# Tuning a nanobody against an Arthrobacter universal stress protein

The target is a universal stress protein from Arthrobacter, and the binder is a 125-residue nanobody. Every structure and binding effect here is computed rather than measured.

Target sequence: MNNDDGARRPLVLVGVDGSPHAHHALREARRFAGLLGCDIEVLTAWQYPLMVEPTAAYQWNPADDARELLQASVRDVFGSEEPTGVARTIQQGQAAHLLIEASRHAELLVVGCRGHGGFAGLLLGSVSSAVAAHAHCSVLITHIEHVS

Starting nanobody: QVQLVESGGGSVQAGGSLRLSCAASGSTDDLRFLGWFRQAPGKEREGVAALNRIIGKTYYADSVKGRFTVSLDNAKNTVYLQMNSLKPEDTALYYCAASRNKGGFPGAPGTYEYWGQGTQVTVSA

Residues are numbered sequentially along each chain, without an antibody numbering scheme. The target site combines a long loop carrying the aromatic Y58 and W60, a helix presenting D65, E68 and L69, and nearby loops around D17 and H116. The starting nanobody meets the helix with its CDR2 loop, and the aromatic pair with CDR2, CDR3 and framework residues.

## 1. D29E

The D29E change seems to do nothing for predicted binding. The binder's D29, in CDR1, has no steady target contact, and the longer glutamate only grazes the target's P20. The starting design stays.

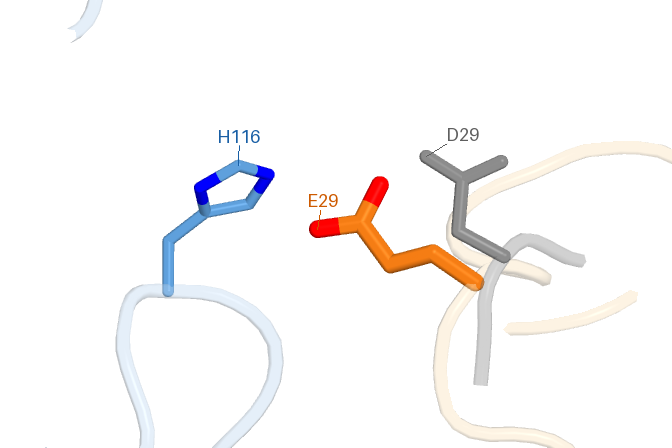
D29E near the target's H116, with the old side chain gray, the new one orange and target residues blue. Throughout, dashed lines are the polar contacts of just the one model drawn; a bond that most other predictions lack is treated as absent in the text.

## 2. F33Y+Y59R

Predicted binding for F33Y+Y59R is lower than for the best design so far. The binder's F33, in CDR1, has no steady contact, but its Y59, in CDR2, lies against the target's Y58, W60 and D65 and hydrogen-bonds to D65. The variant cannot be placed reliably. Losing the tyrosine ring is a plausible cause, though this pair cannot establish that.

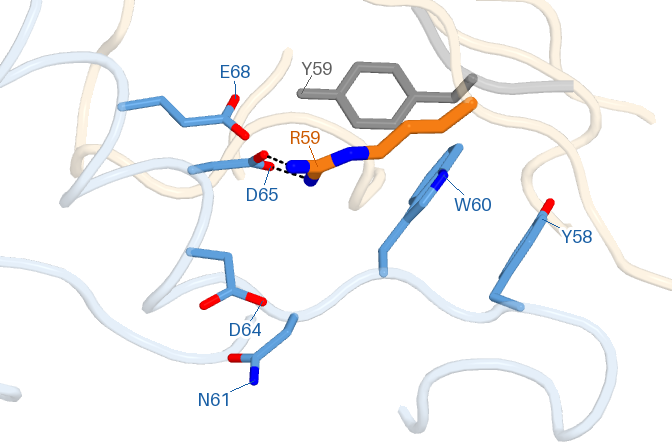
Y59R with the target's Y58, W60, D65 and E68.

## 3. I55M

The way I read the prediction, I55M is a loss for binding. The binder's I55, in CDR2, nestles against D65, E68 and L69 on the target helix. With methionine, the binding position becomes uncertain. A compact, branched side chain may fit here better than a long, flexible one.

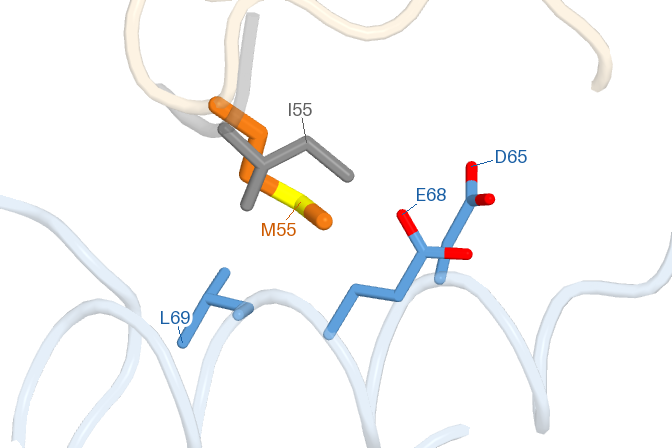
I55M, laid onto the earlier design's pose, with the target's D65, E68 and L69.

## 4. Y59R+P109L

Y59R+P109L appears detrimental to predicted binding. The binder's P109, in CDR3, only brushes the target's E53, while Y59 is central to the interface. No dependable complex emerges. Arginine could in principle pair with the target's D65, but both designs containing it fare worse, suggesting that charge cannot substitute for the ring.

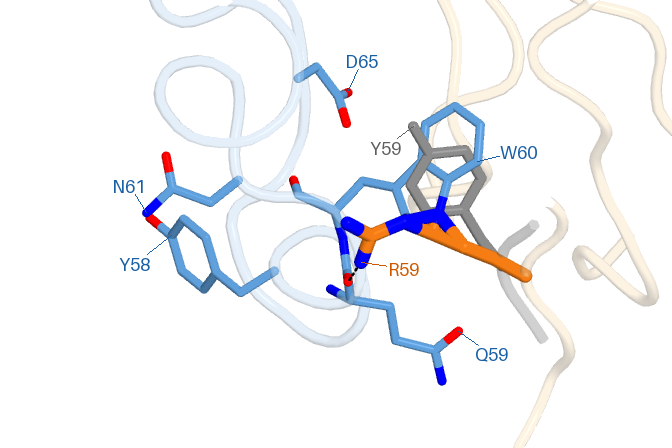
Y59R with the target's Y58, W60 and D65.

## 5. Y59P+G104L

When Y59P+G104L is introduced, predicted binding weakens. Proline lacks both the aromatic ring and the hydroxyl of the binder's Y59. Leucine adds bulk in CDR3, where G104 lightly touches the target's P49 and W60. The variant has no reliable placement, and either replacement could be responsible.

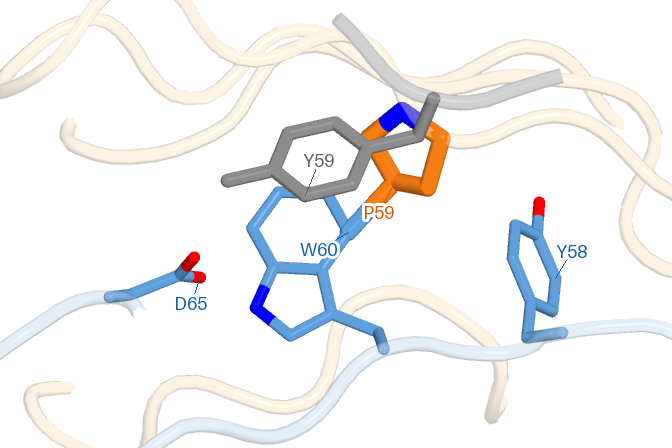
Y59P with the target's Y58, W60 and D65.

## 6. P106L

The P106L change seems to hurt predicted binding. The binder's P106, in CDR3, rests against the target's W60, and with leucine the arrangement becomes uncertain. Both residues are nonpolar, so what matters is probably proline's ring shape or its restraint on the backbone.

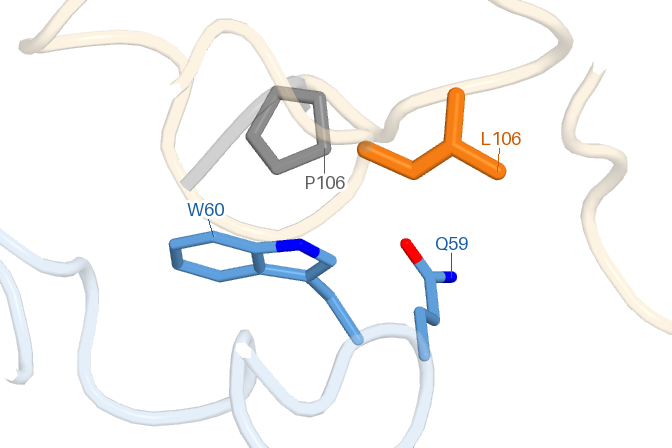
P106L with the target's Q59 and W60.

## 7. P106L+A108V

Computed binding for P106L+A108V is lower than for the best design so far, still the starting nanobody. The second replacement enlarges the binder's A108, a CDR3 residue lying against the target's E53. Again the complex is poorly defined. P106L alone is already unfavorable, and valine does not rescue it.

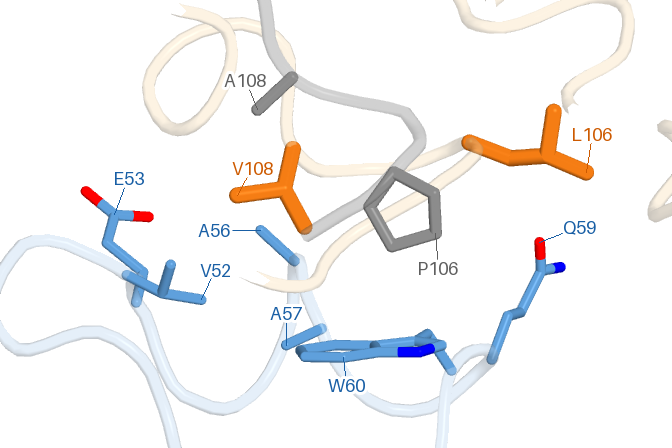
A108V and P106L with the target's E53, A56, A57 and W60.

## 8. F33Y

As I read the prediction, F33Y is a gain for binding. The added hydroxyl brings binder position 33 into light contact with the target's W60 and D65, and the binder's P106 now also meets the target's Y58. A polar tip may suit this spot beside an aspartate. The result also points to Y59R as the problem in design 2. F33Y is carried forward.

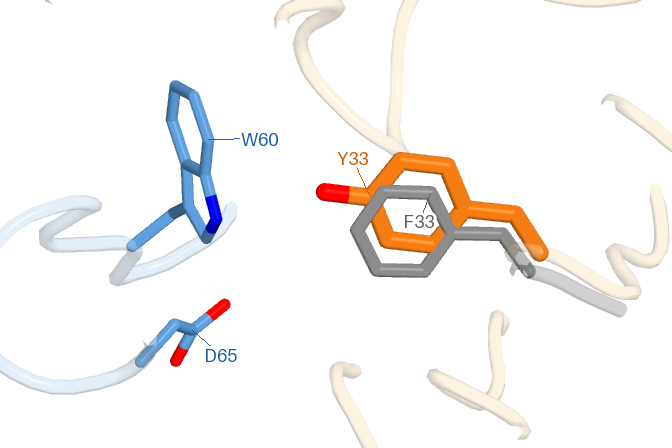
F33Y with the target's W60 and D65.

## 9. R32F+R100Y

R32F+R100Y appears beneficial to predicted binding. In CDR1, the binder's R32 gives up a salt bridge and a hydrogen bond to the target's D17, and the new phenylalanine settles against the target's L69. Binder position 100, in CDR3, has no steady contact before or after. The new hydrophobic contact may outweigh the salt bridge, but neither replacement is tested alone. Both are kept.

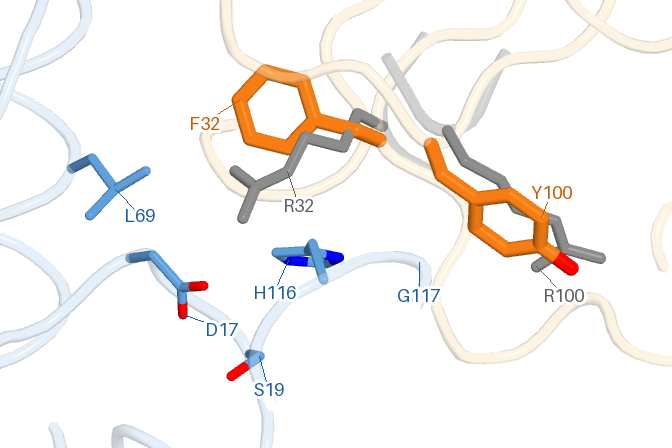
R32F and R100Y with the target's D17, L69, H116 and G117.

## 10. G103D

When G103D is introduced into the best design so far, predicted binding improves. The CDR3 glycine skims the target's Q47 and P49, and aspartate adds only a light touch on W46.

The larger changes lie elsewhere. The binder's Y100 and K102 now lean on the target's H116, while its Y59 loses close packing with D65 and its A61 leaves Y58. Replacing a flexible glycine may favor a loop shape that reaches H116. G103D is kept.

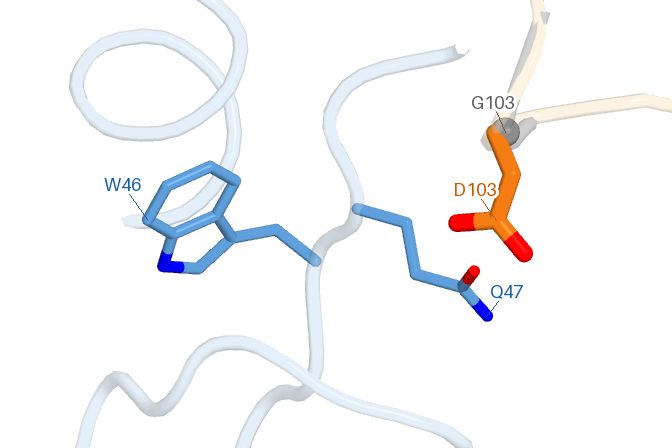
G103D with the target's W46 and Q47.

## 11. D30S+F105W

The D30S+F105W change seems to leave predicted binding about level. In CDR1, serine keeps the binder's hold on the target's H116 but loses D30's contact with P20 and hydrogen bond to G117.

In CDR3, F105 lies against the target's Y58 and W60. Tryptophan leaves Y58, keeps W60, reaches Y48, P49, M51 and T55, and hydrogen-bonds to the backbone of P49 and L50. The binder's Y33 also gains a hydrogen bond to W60. These extra contacts bring no net gain, and the pair is not kept.

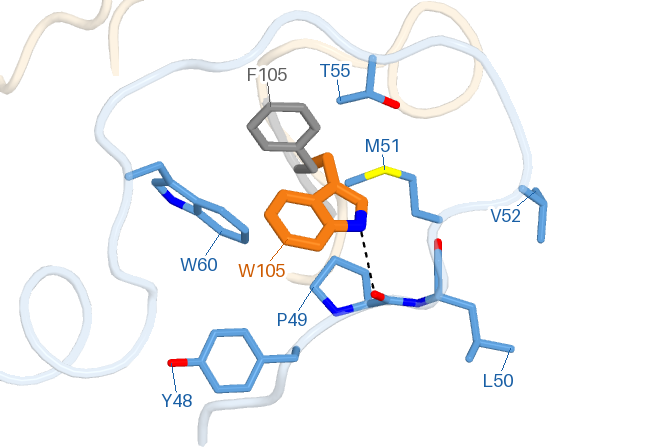
F105W with the target's Y48, P49, L50, M51, T55 and W60.

## 12. P106A

Predicted binding for P106A is far lower than for the best design so far. The binder's proline sits against both Y58 and W60 of the target, whereas alanine makes no steady contact. Farther away, the binder's D30 loses P20 and its K102 loses H116. This suggests that proline both fits the aromatic pair and holds CDR3 in shape.

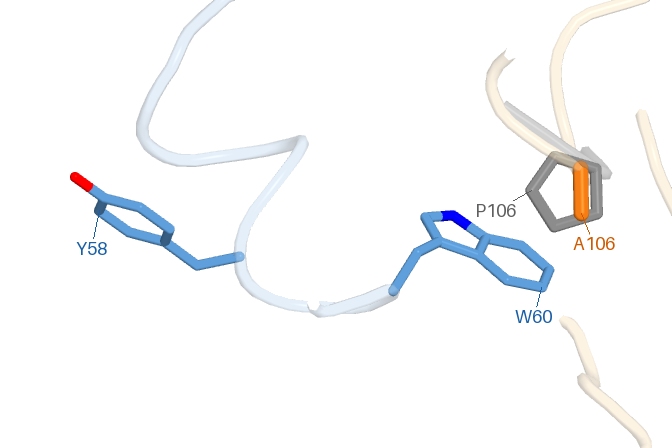
P106A with the target's Y58 and W60.

## 13. L31K+D103L

The way I read the prediction, L31K+D103L is a large loss for binding. In CDR1, lysine gives up L31's slight contact with the target's H116. In CDR3, leucine still grazes the target's Q47 and P49, but no longer W46. The binder's A61 regains Y58, yet its D30 and K102 both lose their packing against H116. That looser grip may explain the drop, though neither replacement can be singled out.

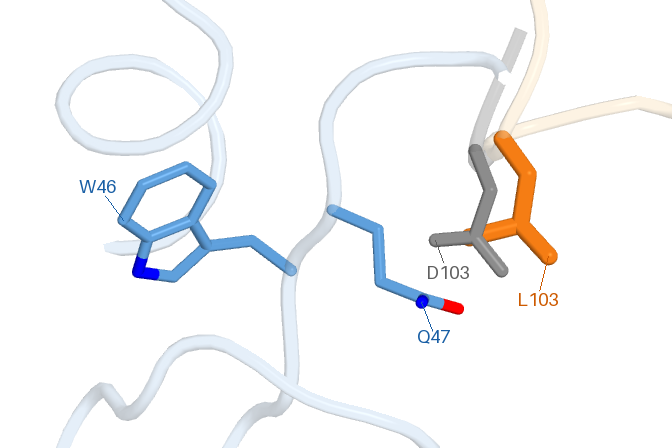
D103L with the target's W46 and Q47.

## 14. Y100R+K102S

Y100R+K102S appears detrimental to predicted binding. The binder's Y100 covers the target's H116 and G117, which arginine barely reaches. Its K102 lies along D17 and H116 and hydrogen-bonds to the backbone of A45, while the short serine keeps only a faint touch on H116. The binder's D30 also loosens from H116. The ring, the lysine's reach or both probably matter here.

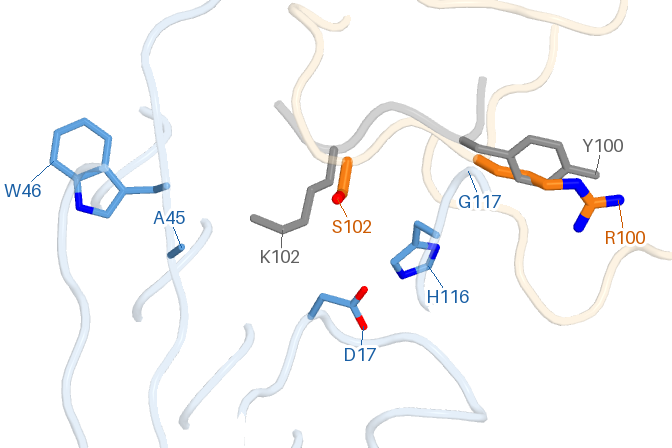
K102S and Y100R with the target's D17, A45, H116 and G117.

## 15. D30S+P106W

When D30S+P106W is introduced, predicted binding weakens. Serine retains only the binder's backbone hydrogen bond to the target's H116, and tryptophan meets W60 but not Y58. The target's Y58 also loses its hydrogen bonds with the backbone of framework residues V48 and A49, and its contact with the binder's Y59, which regains packing with D65. The bulky tryptophan may be disturbing the fit around Y58.

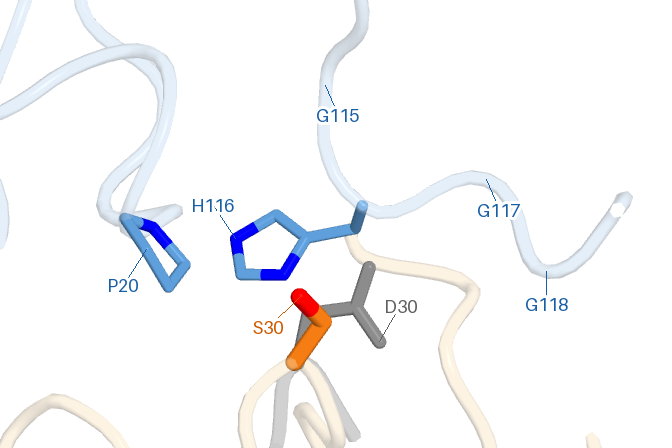
D30S with the target's P20, H116 and G117.

## 16. D30S

The D30S change alone seems to make little difference to predicted binding. The binder loses contact with the target's P20 and G117 but keeps its packing and backbone hydrogen bond with H116. Aspartate therefore looks dispensable, which implicates P106W in design 15. The best design so far stays.

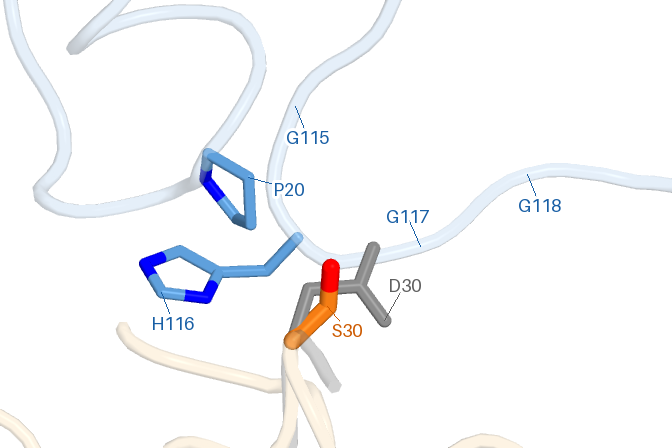
D30S with the target's P20, G115, H116 and G117.

## 17. I54V+F105N

Computed binding for I54V+F105N is about level with the best design so far. In CDR2, the shorter valine keeps the target's G18 and L69 but loses H116. In CDR3, asparagine keeps W60 but loses Y58, which the binder's A50 now meets. Position 105 seems tolerant, although the two replacements could offset each other. Neither is kept.

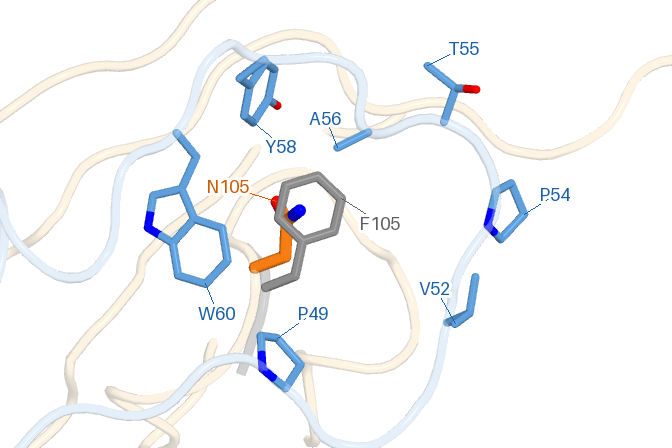
F105N with the target's P49, T55, Y58 and W60.

## The best design overall

Design 10 comes out on top, carrying R32F+F33Y+R100Y+G103D. It is predicted to bind far better than the starting nanobody, with a confidently modelled interface.

Final sequence: QVQLVESGGGSVQAGGSLRLSCAASGSTDDLFYLGWFRQAPGKEREGVAALNRIIGKTYYADSVKGRFTVSLDNAKNTVYLQMNSLKPEDTALYYCAASYNKDGFPGAPGTYEYWGQGTQVTVSA

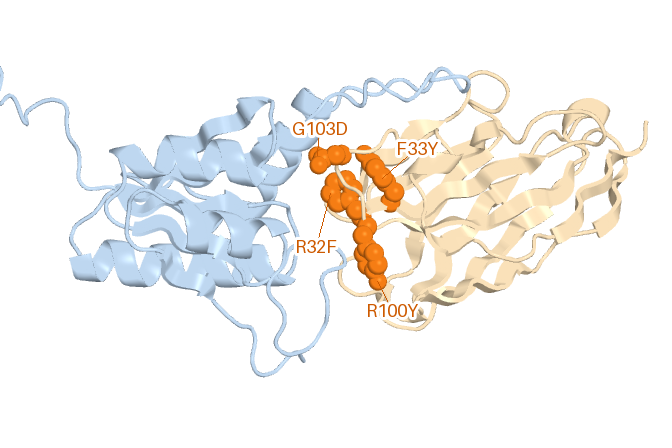
The final complex, with the target pale blue, the binder pale orange and side chains that differ from the start as orange spheres.

## What this target wants

Around the target's Y58 and W60, the predictions favor proline at binder position 106, tyrosines at 33 and 59, and intact backbone hydrogen bonds from V48 and A49. Along the target helix, they favor branched I55 and nonpolar residues at 32 and 54 against L69. The binder's K57 forms salt bridges with D65 and E68, though it is never varied.

Around the target's H116, the favored arrangement combines aromatic Y100 and long, positively charged K102, apparently helped by aspartate at 103. Binder positions 29, 30 and 105 look more forgiving.

The predictions argue against replacing P106, putting methionine at 55, removing the ring at 59, or making replacements that loosen the binder's hold on H116.